# An antibody Fv against a PadR regulator

The site on this target, a PadR N-terminal domain-containing transcription regulator from Micrococcaceae, poses a mixed chemical problem. A binder must cover aromatic and aliphatic side chains while satisfying the charges and exposed loop backbone beside them.

Target: MEHSKVLQQIKRSMLPAVLLNLLTEEPAHGYSMLNKLEELDVPGVKSGTLYPLLRTMEQSGDIVSDWQITERGPARKIFKITAQGRQSLESINSWLRQFT

Starting Fv: VH: QVQLQQSGPRLVRPSQTLSLTCAISGDSILREKAADSWIRQSPSRGLEWLGRTYPRYRGNNDYAVSVKSRITVNPDTSRNQFTLQLNSVTPEDTALYYCARTLLLGGGIEFQYWGQGTLVTVSS VL: QSALTQPASVSGSPGQSITISCTGTSSDIGYYGYVSWYQQHPDKAPKVLLYDIDRRPSGVSSRFSGSKSGNTASLTISGLQAEDQADYHCSSLASGDSWVFGGGTKLTVL

Structure prediction before any mutation:
């Protein structure tokens, strides 16, 4: 089933809000967020799109990252939402509630 | 102030094992979120990352594919140092060898501290 | 050879700005986006100039700046000085979680 062009544009524009919402449930690695975006039918999001977006969101203060080292494998970044990020998400949701 | 001091032989014969040591001063080898690496430099290959250990997560090592079958990097927490062992060397292993320490902070400083380098010649 | 492509050499006159490129692929620079730059004077160990694309460690001059677009990172040196004559290396973390380096760029100050 093909989605409208408007819906696809909205999904792409809402990527920061989608990522903030995912992070309200628990901290996450980038690869798990890629998997979740695919499940939510947000097409065309690859690592080359996701990681620059996460960097921008961290620079703006909506999320933070930390390195996680475990018994096996390379260190990986885990991302967490900040208080500012929660406020950003609430502002977005409040604005959207006017239309639904 | 963190400093890395290297030691080890400058000449190794083919088929033998190259062993180098990197002593850390001004920091604990068990510092959280630190990685310790060996990197070598030659005119033909430039800088080449060989491998790393996470000293706080003993046994979590990783190595470059090109040397994976011959290399071991080990922390020695009692001496606040880490080592390189490279088995079965050939003249192609002749290079300037560096140890390096990475602190994993925010975006990361990938190789913030470097040893002085040890030129190792593999020759009969 | 090296996973990341740098020009073999660049040159500039004192006071000018120069830029050194570092080009990779979607499997390295374009994957995580981590880029660092190292300066190496003759017979010295490399010294980190920039990490995480454009961040400077304490003690590194603001004349050094970095950027990234797609799979290409750039180091810019403004107000070129004689002591900037050195080799410059870029590095990144590849998707296989190995660190990769560029082939190096020799900067000559004329």
């Amino acid at each position: 089933m093909e989605h409208s062009k408007v819906l696809q544009q909205i999904k792409r524009s809402m990527l920061p809000a989608v990522l903030l919402n995912l992070l309200t449930e628990e901290p996450a690695h980038g690869y798990s967020m890629l998997n979740k975006l695919e499940e939510l039918d947000v097409p065309g999001v690859k690592s080359g799109t996701l990681y620059p977006l996460l960097r921008t969101m961290e620079q703006s203060g909506d999320i933070v990252s930390d390195w996680q080292i475990t018994e096996r494998g390379p260190a990986r970044k885990i991302f967490k939402i900040t208080a500012q990020g929660r406020q950003s998400l609430e502002s977005i949701n409040s604005w959207l509630r006017q239309f639904t | 102030q963190v400093q890395l001091q290297q030691s080890g032989p400058r000449l190794v014969r083919p088929s033998q094992t190259l062993s180098l040591t990197c002593a850390i001063s001004g920091d604990s080898i068990l510092r959280e979120k630190a990685a310790d690496s060996w990197i070598r430099q030659s005119p033909s290959r430039g800088l080449e990352w060989l491998g790393r250990t996470y000293p706080r997560y003993r046994g979590n090592n990783d190595y470059a594919v090109s040397v994976k079958s011959r290399i071991t990097v080990n922390p020695d927490t009692s001496r606040n140092q880490f080592t390189l062992q490279l088995n079965s060397v050939t003249p192609e292993d002749t290079a300037l060898y560096y140890c390096a320490r990475t602190l994993l902070l925010g975006g990361g400083i990938e190789f913030q501290y470097w040893g002085q380098g040890t030129l190792v010649t593999v020759s009969s | 050879q090296s996973a990341l492509t740098q020009p073999a050499s660049v040159s500039g006159s004192p006071g000018q700005s120069i830029t050194i490129s570092c080009t990779g692929t979607s499997s390295d620079i374009g994957y995580y986006g981590y880029v660092s730059w190292y300066q190496q004077h003759p017979d010295k160990a490399p010294k980190v100039l920039l990490y995480d694309i454009d961040r400077r460690p304490s003690g590194v001059s603001s004349r050094f700046s970095g950027s990234k677009s797609g799979n290409t990172a750039s180091l810019t040196i403004s107000g070129l000085q004689a002591e900037d004559q050195a080799d410059y290396h870029c590095s990144s973390l590849a998707s296989g979680d190995s660190w990769v380096f560029g082939g190096g760029t020799k900067l000559t100050v004329l």

All structures and effects on binding described here come from computation, with no experiment behind them. Numbering is sequential along each chain. Each mutant is built on and compared with the incumbent, the best design so far.

## The hydrophobic patch and adjoining loop

With tryptophan in place of both heavy-chain Leu104 and light-chain Asp52, the first mutant ranks far lower. The leucine lies against target Trp67, Ile69 and Ala75, while the aspartate makes a salt bridge and backbone hydrogen bond with target Arg55. No reliable pose emerges, plausibly because of crowding and lost charge.

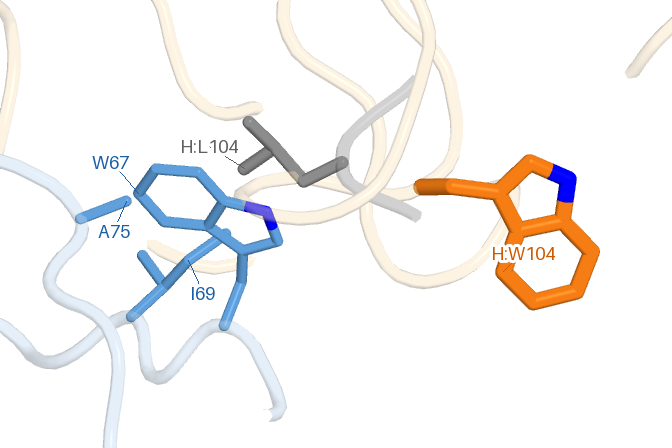
Tryptophan (orange) in place of heavy-chain Leu104 (gray), overlaid on the earlier pose, with target Trp67, Ile69 and Ala75 (blue). Here and below, any dashes link polar atoms that lie close in one sampled model; only those that persist from model to model count as bonds in the text.

Arginine in place of heavy-chain Asn60, with serine in place of heavy-chain Gly106, underperforms badly in silico. The asparagine hydrogen-bonds to the backbone of target Thr70 and Gly73, and the glycine's backbone bonds to target Trp67. The mutant's placement is uncertain, but arginine may be too long and serine may distort its loop.

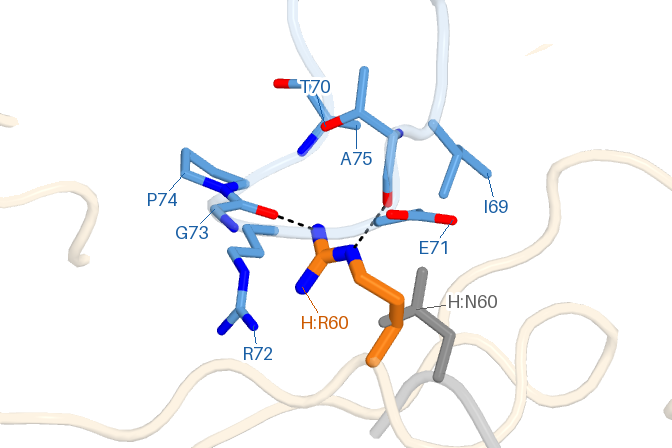
Arginine in place of heavy-chain Asn60, beside target Ile69 through Ala75.

Glycine in place of light-chain Tyr31 and leucine in place of light-chain Asp97 rank lower. The original residues rest on target Ser47 and Pro74, respectively. A ring and a charge disappear together, and without a dependable model neither can be blamed.

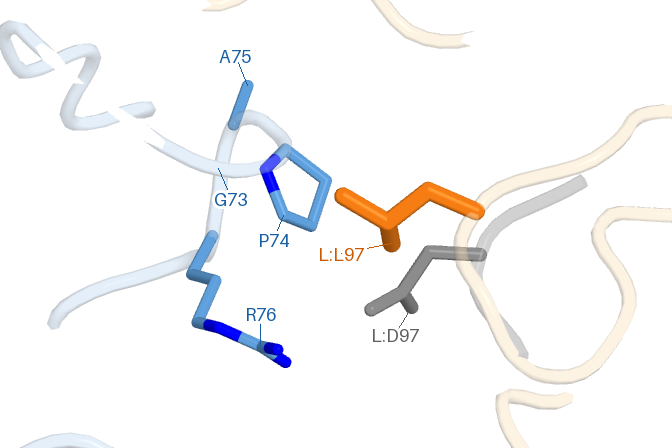
Leucine in place of light-chain Asp97, overlaid on the earlier pose near target Gly73 through Arg76.

## Around target Trp67

Histidine in place of heavy-chain Leu105 and phenylalanine in place of light-chain Tyr34 leave the ranking about level, so the incumbent stays. The leucine only grazes target Trp67, and histidine makes no lasting contact. Phenylalanine loses target Lys77 but still meets Trp67, suggesting that the hydroxyl is dispensable.

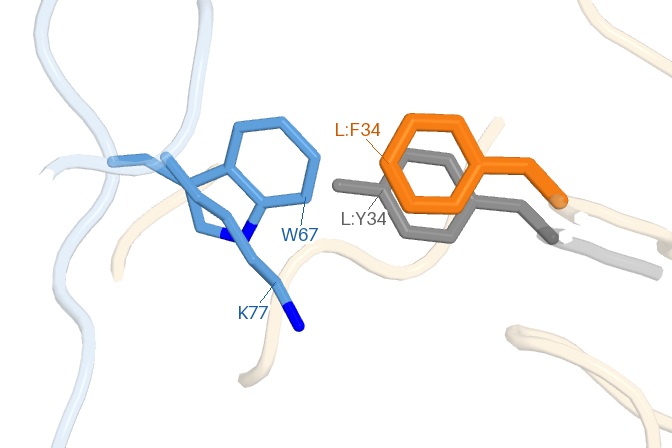
Phenylalanine in place of light-chain Tyr34, with target Trp67 and Lys77.

Tryptophan in place of heavy-chain Leu104, now with tyrosine in place of light-chain Asp54, ranks far lower. The pair enlarges the side chain facing the hydrophobic patch and removes an acid paired with target Arg55. Either could explain why no convincing complex is predicted.

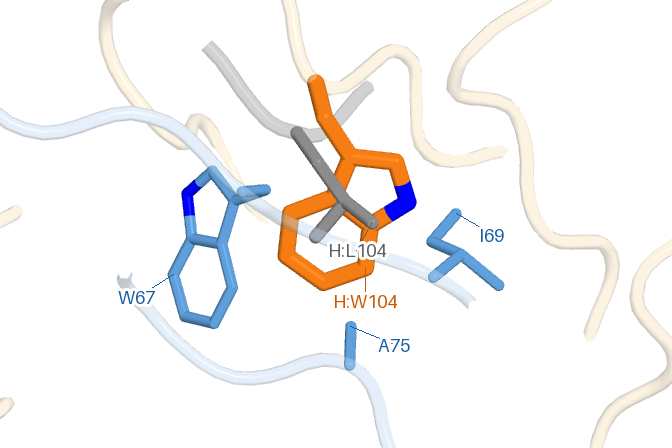
Tryptophan in place of heavy-chain Leu104, overlaid on the earlier pose with target Trp67, Ile69 and Ala75.

Serine in place of heavy-chain Leu105, with asparagine in place of light-chain Gly96, outperforms the incumbent in silico, and both swaps carry forward. Neither new residue steadily touches the target, though heavy-chain Asp62 now meets target Pro74. The contacts leave the gain largely unexplained.

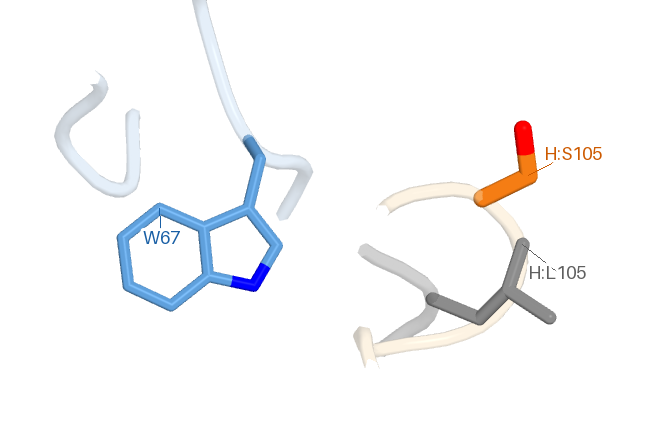
Serine in place of heavy-chain Leu105, near target Trp67.

With aspartate in place of heavy-chain Glu110 and lysine in place of light-chain Tyr34, the mutant ranks far lower. The glutamate merely brushes target Trp67, whereas the tyrosine lies against target Trp67 and Lys77. The pose is unresolved, but lysine could both sacrifice ring packing and repel Lys77.

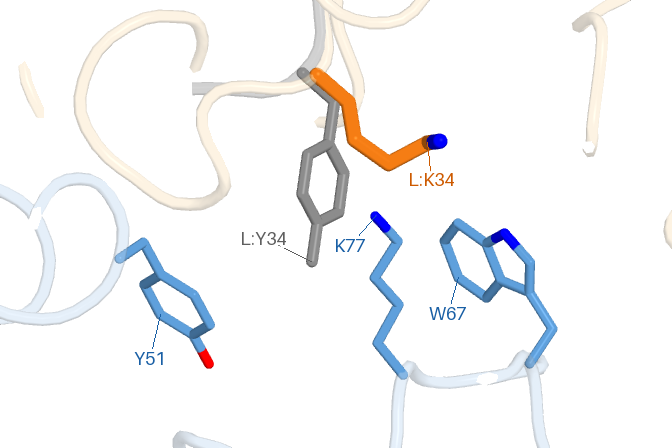
Lysine in place of light-chain Tyr34, overlaid on the earlier pose with target Tyr51, Trp67 and Lys77.

## The light-chain loops and polar contacts

Glutamate in place of light-chain Ser98 and aspartate in place of light-chain Trp99 underperform severely in silico. Neither position holds the target before or after, although heavy-chain Asp62 loses target Pro74. Perhaps the tryptophan supports the Fv itself, or adjacent acids disturb the loop.

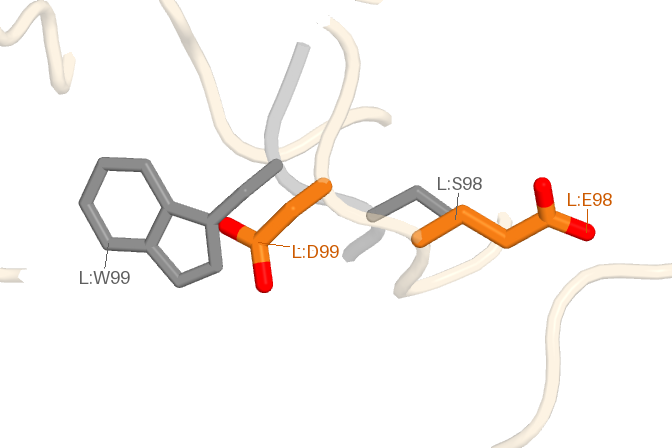
Glutamate and aspartate in place of light-chain Ser98 and Trp99, with no target residue close enough to draw.

Threonine in place of light-chain Tyr34, with tyrosine in place of light-chain Asp52, ranks far lower. This removes both the ring against target Trp67 and Lys77 and an acid facing target Arg55. No trustworthy pose remains, and the two losses cannot be separated.

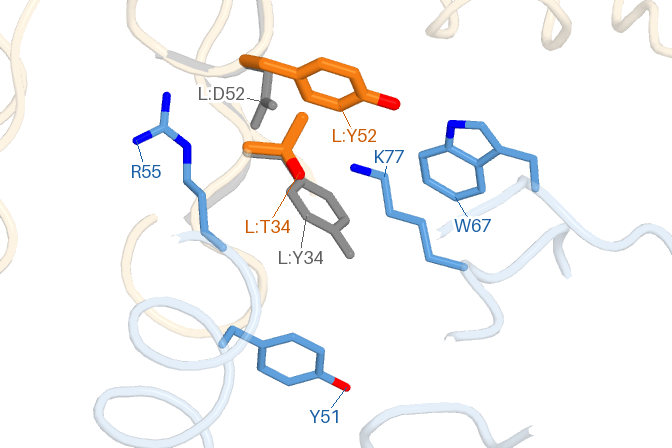
Threonine and tyrosine in place of light-chain Tyr34 and Asp52, overlaid on the earlier pose with target Tyr51, Arg55, Trp67 and Lys77.

A mutant carrying isoleucine in place of heavy-chain Asn60 and asparagine in place of light-chain Asp54 also ranks far lower. Isoleucine's side chain cannot hydrogen-bond to the target loop, and neutral asparagine cannot keep the salt bridge to target Arg55. Both losses may contribute to its uncertain placement.

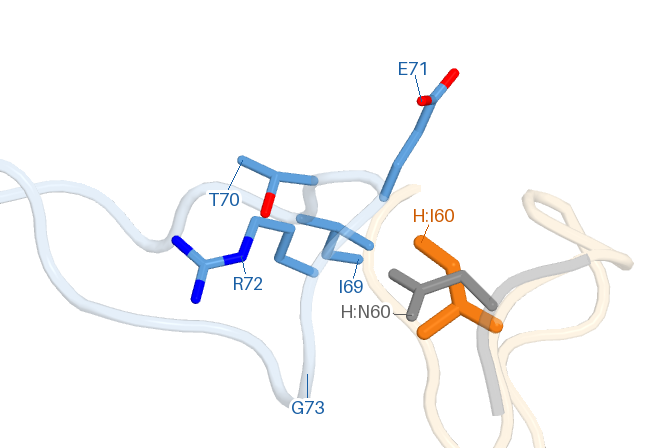
Isoleucine in place of heavy-chain Asn60, beside target Ile69 through Gly73.

Valine in place of heavy-chain Ala35 and glutamate in place of light-chain Asp52 rank higher, giving a new incumbent. Valine just reaches target Ile69, where alanine has no steady contact. Glutamate keeps the backbone hydrogen bond to target Arg55 but shifts its salt bridge to target Lys77, presumably through its extra methylene. Either swap may outweigh two apparent costs: light-chain Arg55 approaches the like-charged target Lys77, and heavy-chain Asp62 leaves target Pro74.

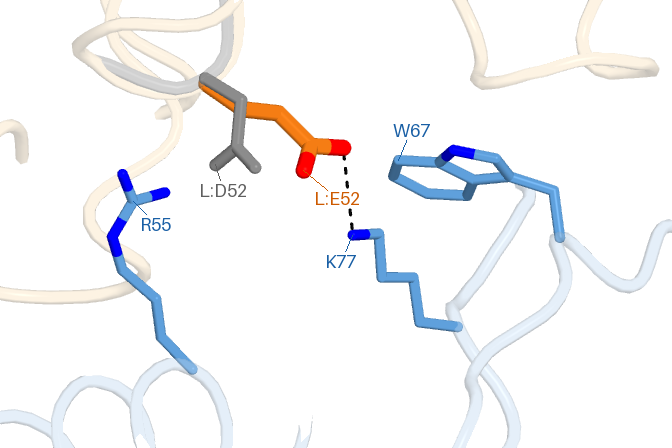
Glutamate in place of light-chain Asp52, with target Arg55, Trp67 and Lys77.

Histidine in place of light-chain Tyr32, with leucine in place of light-chain Ile53, underperforms in silico. Histidine stays against target Tyr51 but loses tyrosine's hydrogen bond to target Arg76, and leucine loosens the packing on target Arg55. A new hydrogen bond between light-chain Glu52 and target Trp67 apparently fails to compensate.

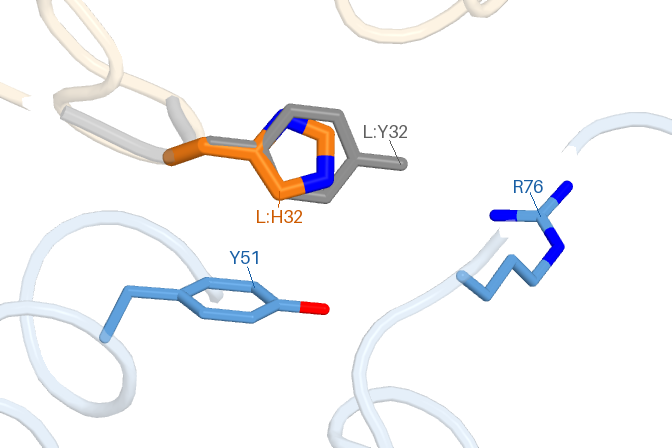
Histidine in place of light-chain Tyr32, with target Tyr51 and Arg76.

## The target strand and its flanks

Aspartate in place of heavy-chain Leu104 and asparagine in place of light-chain Gly30 rank far lower. The leucine covers target Trp67 and Ile69, while the glycine skims target Gly48. Burying a carboxylate on that patch is probably costly, though there is no reliable pose to check.

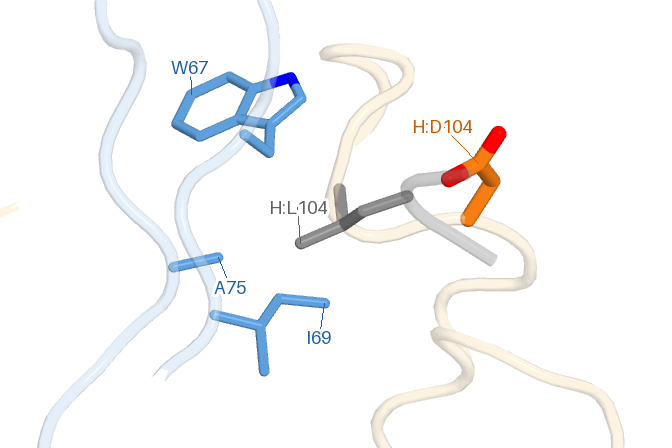
Aspartate in place of heavy-chain Leu104, with target Trp67, Ile69 and Ala75.

With tryptophan in place of heavy-chain Lys33 and proline in place of light-chain Ile53, the mutant underperforms heavily in silico. The lysine pairs with target Asp66, hydrogen-bonds to target Trp67's backbone and leans on target Ile69. Tryptophan lacks its charge, and proline may bend the loop facing target Arg55. No clear binding mode emerges.

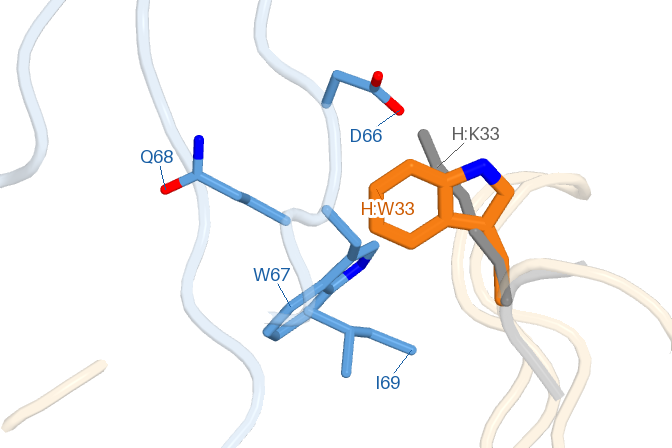
Tryptophan in place of heavy-chain Lys33, overlaid on the earlier pose with target Asp66 through Ile69.

Lysine in place of heavy-chain Arg58 and tyrosine in place of light-chain Ile53 rank about even with the incumbent and are not kept. Neither basic residue steadily engages the target. Tyrosine lies against target Arg55 as isoleucine does, suggesting room for a ring.

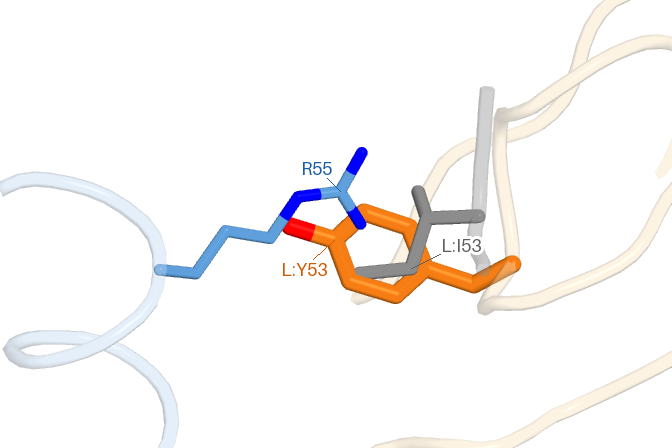
Tyrosine in place of light-chain Ile53, beside target Arg55.

Leucine in place of heavy-chain Ala34, with isoleucine in place of heavy-chain Leu104, ranks far lower. The alanine grazes target Ile69, which Leu104 also touches. Added bulk or altered branching could spoil this fit, but the mutant cannot be placed with confidence.

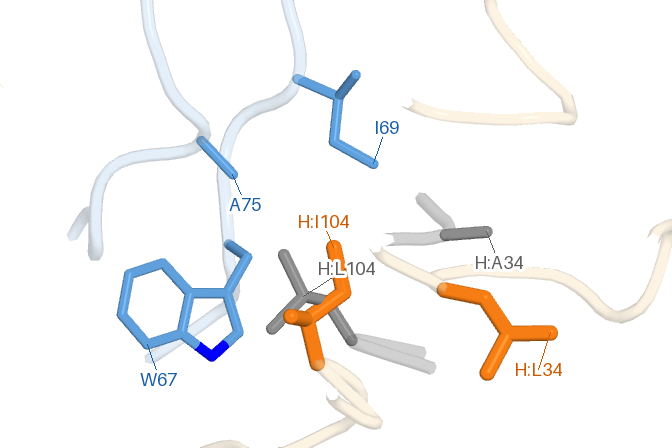
Leucine and isoleucine in place of heavy-chain Ala34 and Leu104, with target Trp67, Ile69 and Ala75.

Phenylalanine in place of heavy-chain Leu104 and tryptophan in place of light-chain Tyr32 underperform sharply in silico. Phenylalanine keeps target Trp67 but trades target Ile69 for Ala75. Tryptophan leaves target Tyr51 for target Tyr31 and touches target Arg76 without the hydrogen bond. Light-chain packing on target Lys77 and Arg55 also disappears, suggesting that larger rings displace the Fv.

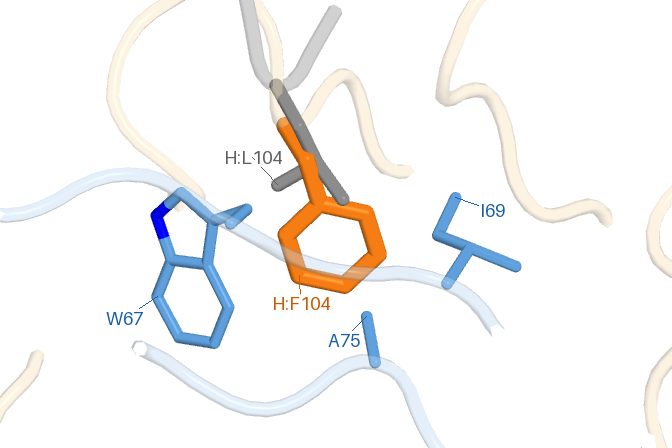
Phenylalanine in place of heavy-chain Leu104, with target Trp67, Ile69 and Ala75.

With methionine in place of heavy-chain Gly108 and leucine in place of light-chain Tyr31, the mutant ranks far lower. Methionine meets target Trp67 more fully, but leucine abandons target Ser47, tyrosine's hydrogen-bond partner, for target Tyr31. Although light-chain Arg55 gains packing on target Arg55, light-chain Glu52 and Ile53 lose their contacts there, and light-chain Tyr34 leaves target Lys77. The local gains seem to come with a shifted light chain.

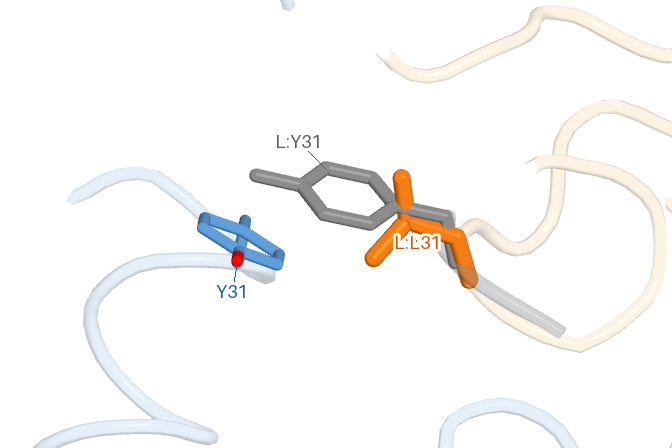
Leucine in place of light-chain Tyr31 near target Tyr31, with the old binder overlaid on the new pose.

## The whole interface

The best design carries heavy-chain Val35 and Ser105 with light-chain Glu52 and Asn96. It ranks far higher than the start, and its interface is confidently predicted.

Final Fv: VH: QVQLQQSGPRLVRPSQTLSLTCAISGDSILREKAVDSWIRQSPSRGLEWLGRTYPRYRGNNDYAVSVKSRITVNPDTSRNQFTLQLNSVTPEDTALYYCARTLLSGGGIEFQYWGQGTLVTVSS VL: QSALTQPASVSGSPGQSITISCTGTSSDIGYYGYVSWYQQHPDKAPKVLLYEIDRRPSGVSSRFSGSKSGNTASLTISGLQAEDQADYHCSSLASNDSWVFGGGTKLTVL

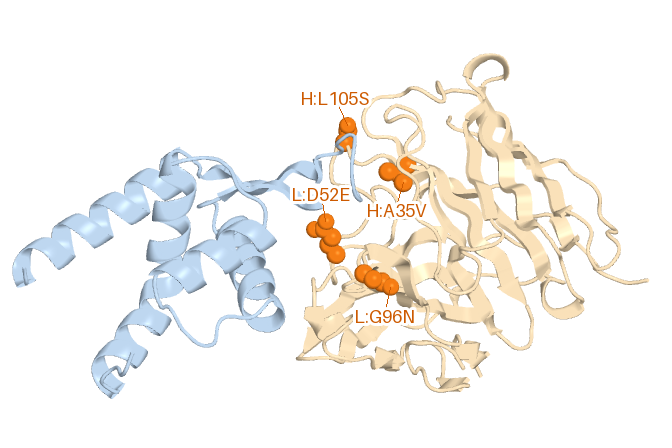
The final complex, with the target pale blue, the binder pale orange and side chains that differ from the start as orange spheres.

On the heavy chain, the predictions favor leucine at 104 against target Trp67 and Ile69, a positive Lys33 opposite target Asp66, and the small amide of Asn60 on the target loop's backbone. Heavy-chain Tyr54 and Tyr57 also cover that loop, though neither is varied.

On the light chain, they favor hydrogen-bonding tyrosines at 31 and 32, an aromatic ring at 34, and isoleucine or tyrosine at 53. Acids at 52, 54 and 97 meet target Lys77, Arg55 and Arg76, respectively.

They disfavor mutants that remove those acids, replace light-chain Trp99 with an acid, or put a ring, charge or different branching at heavy-chain 104. Because every swap comes paired with another, each single-position preference remains an inference.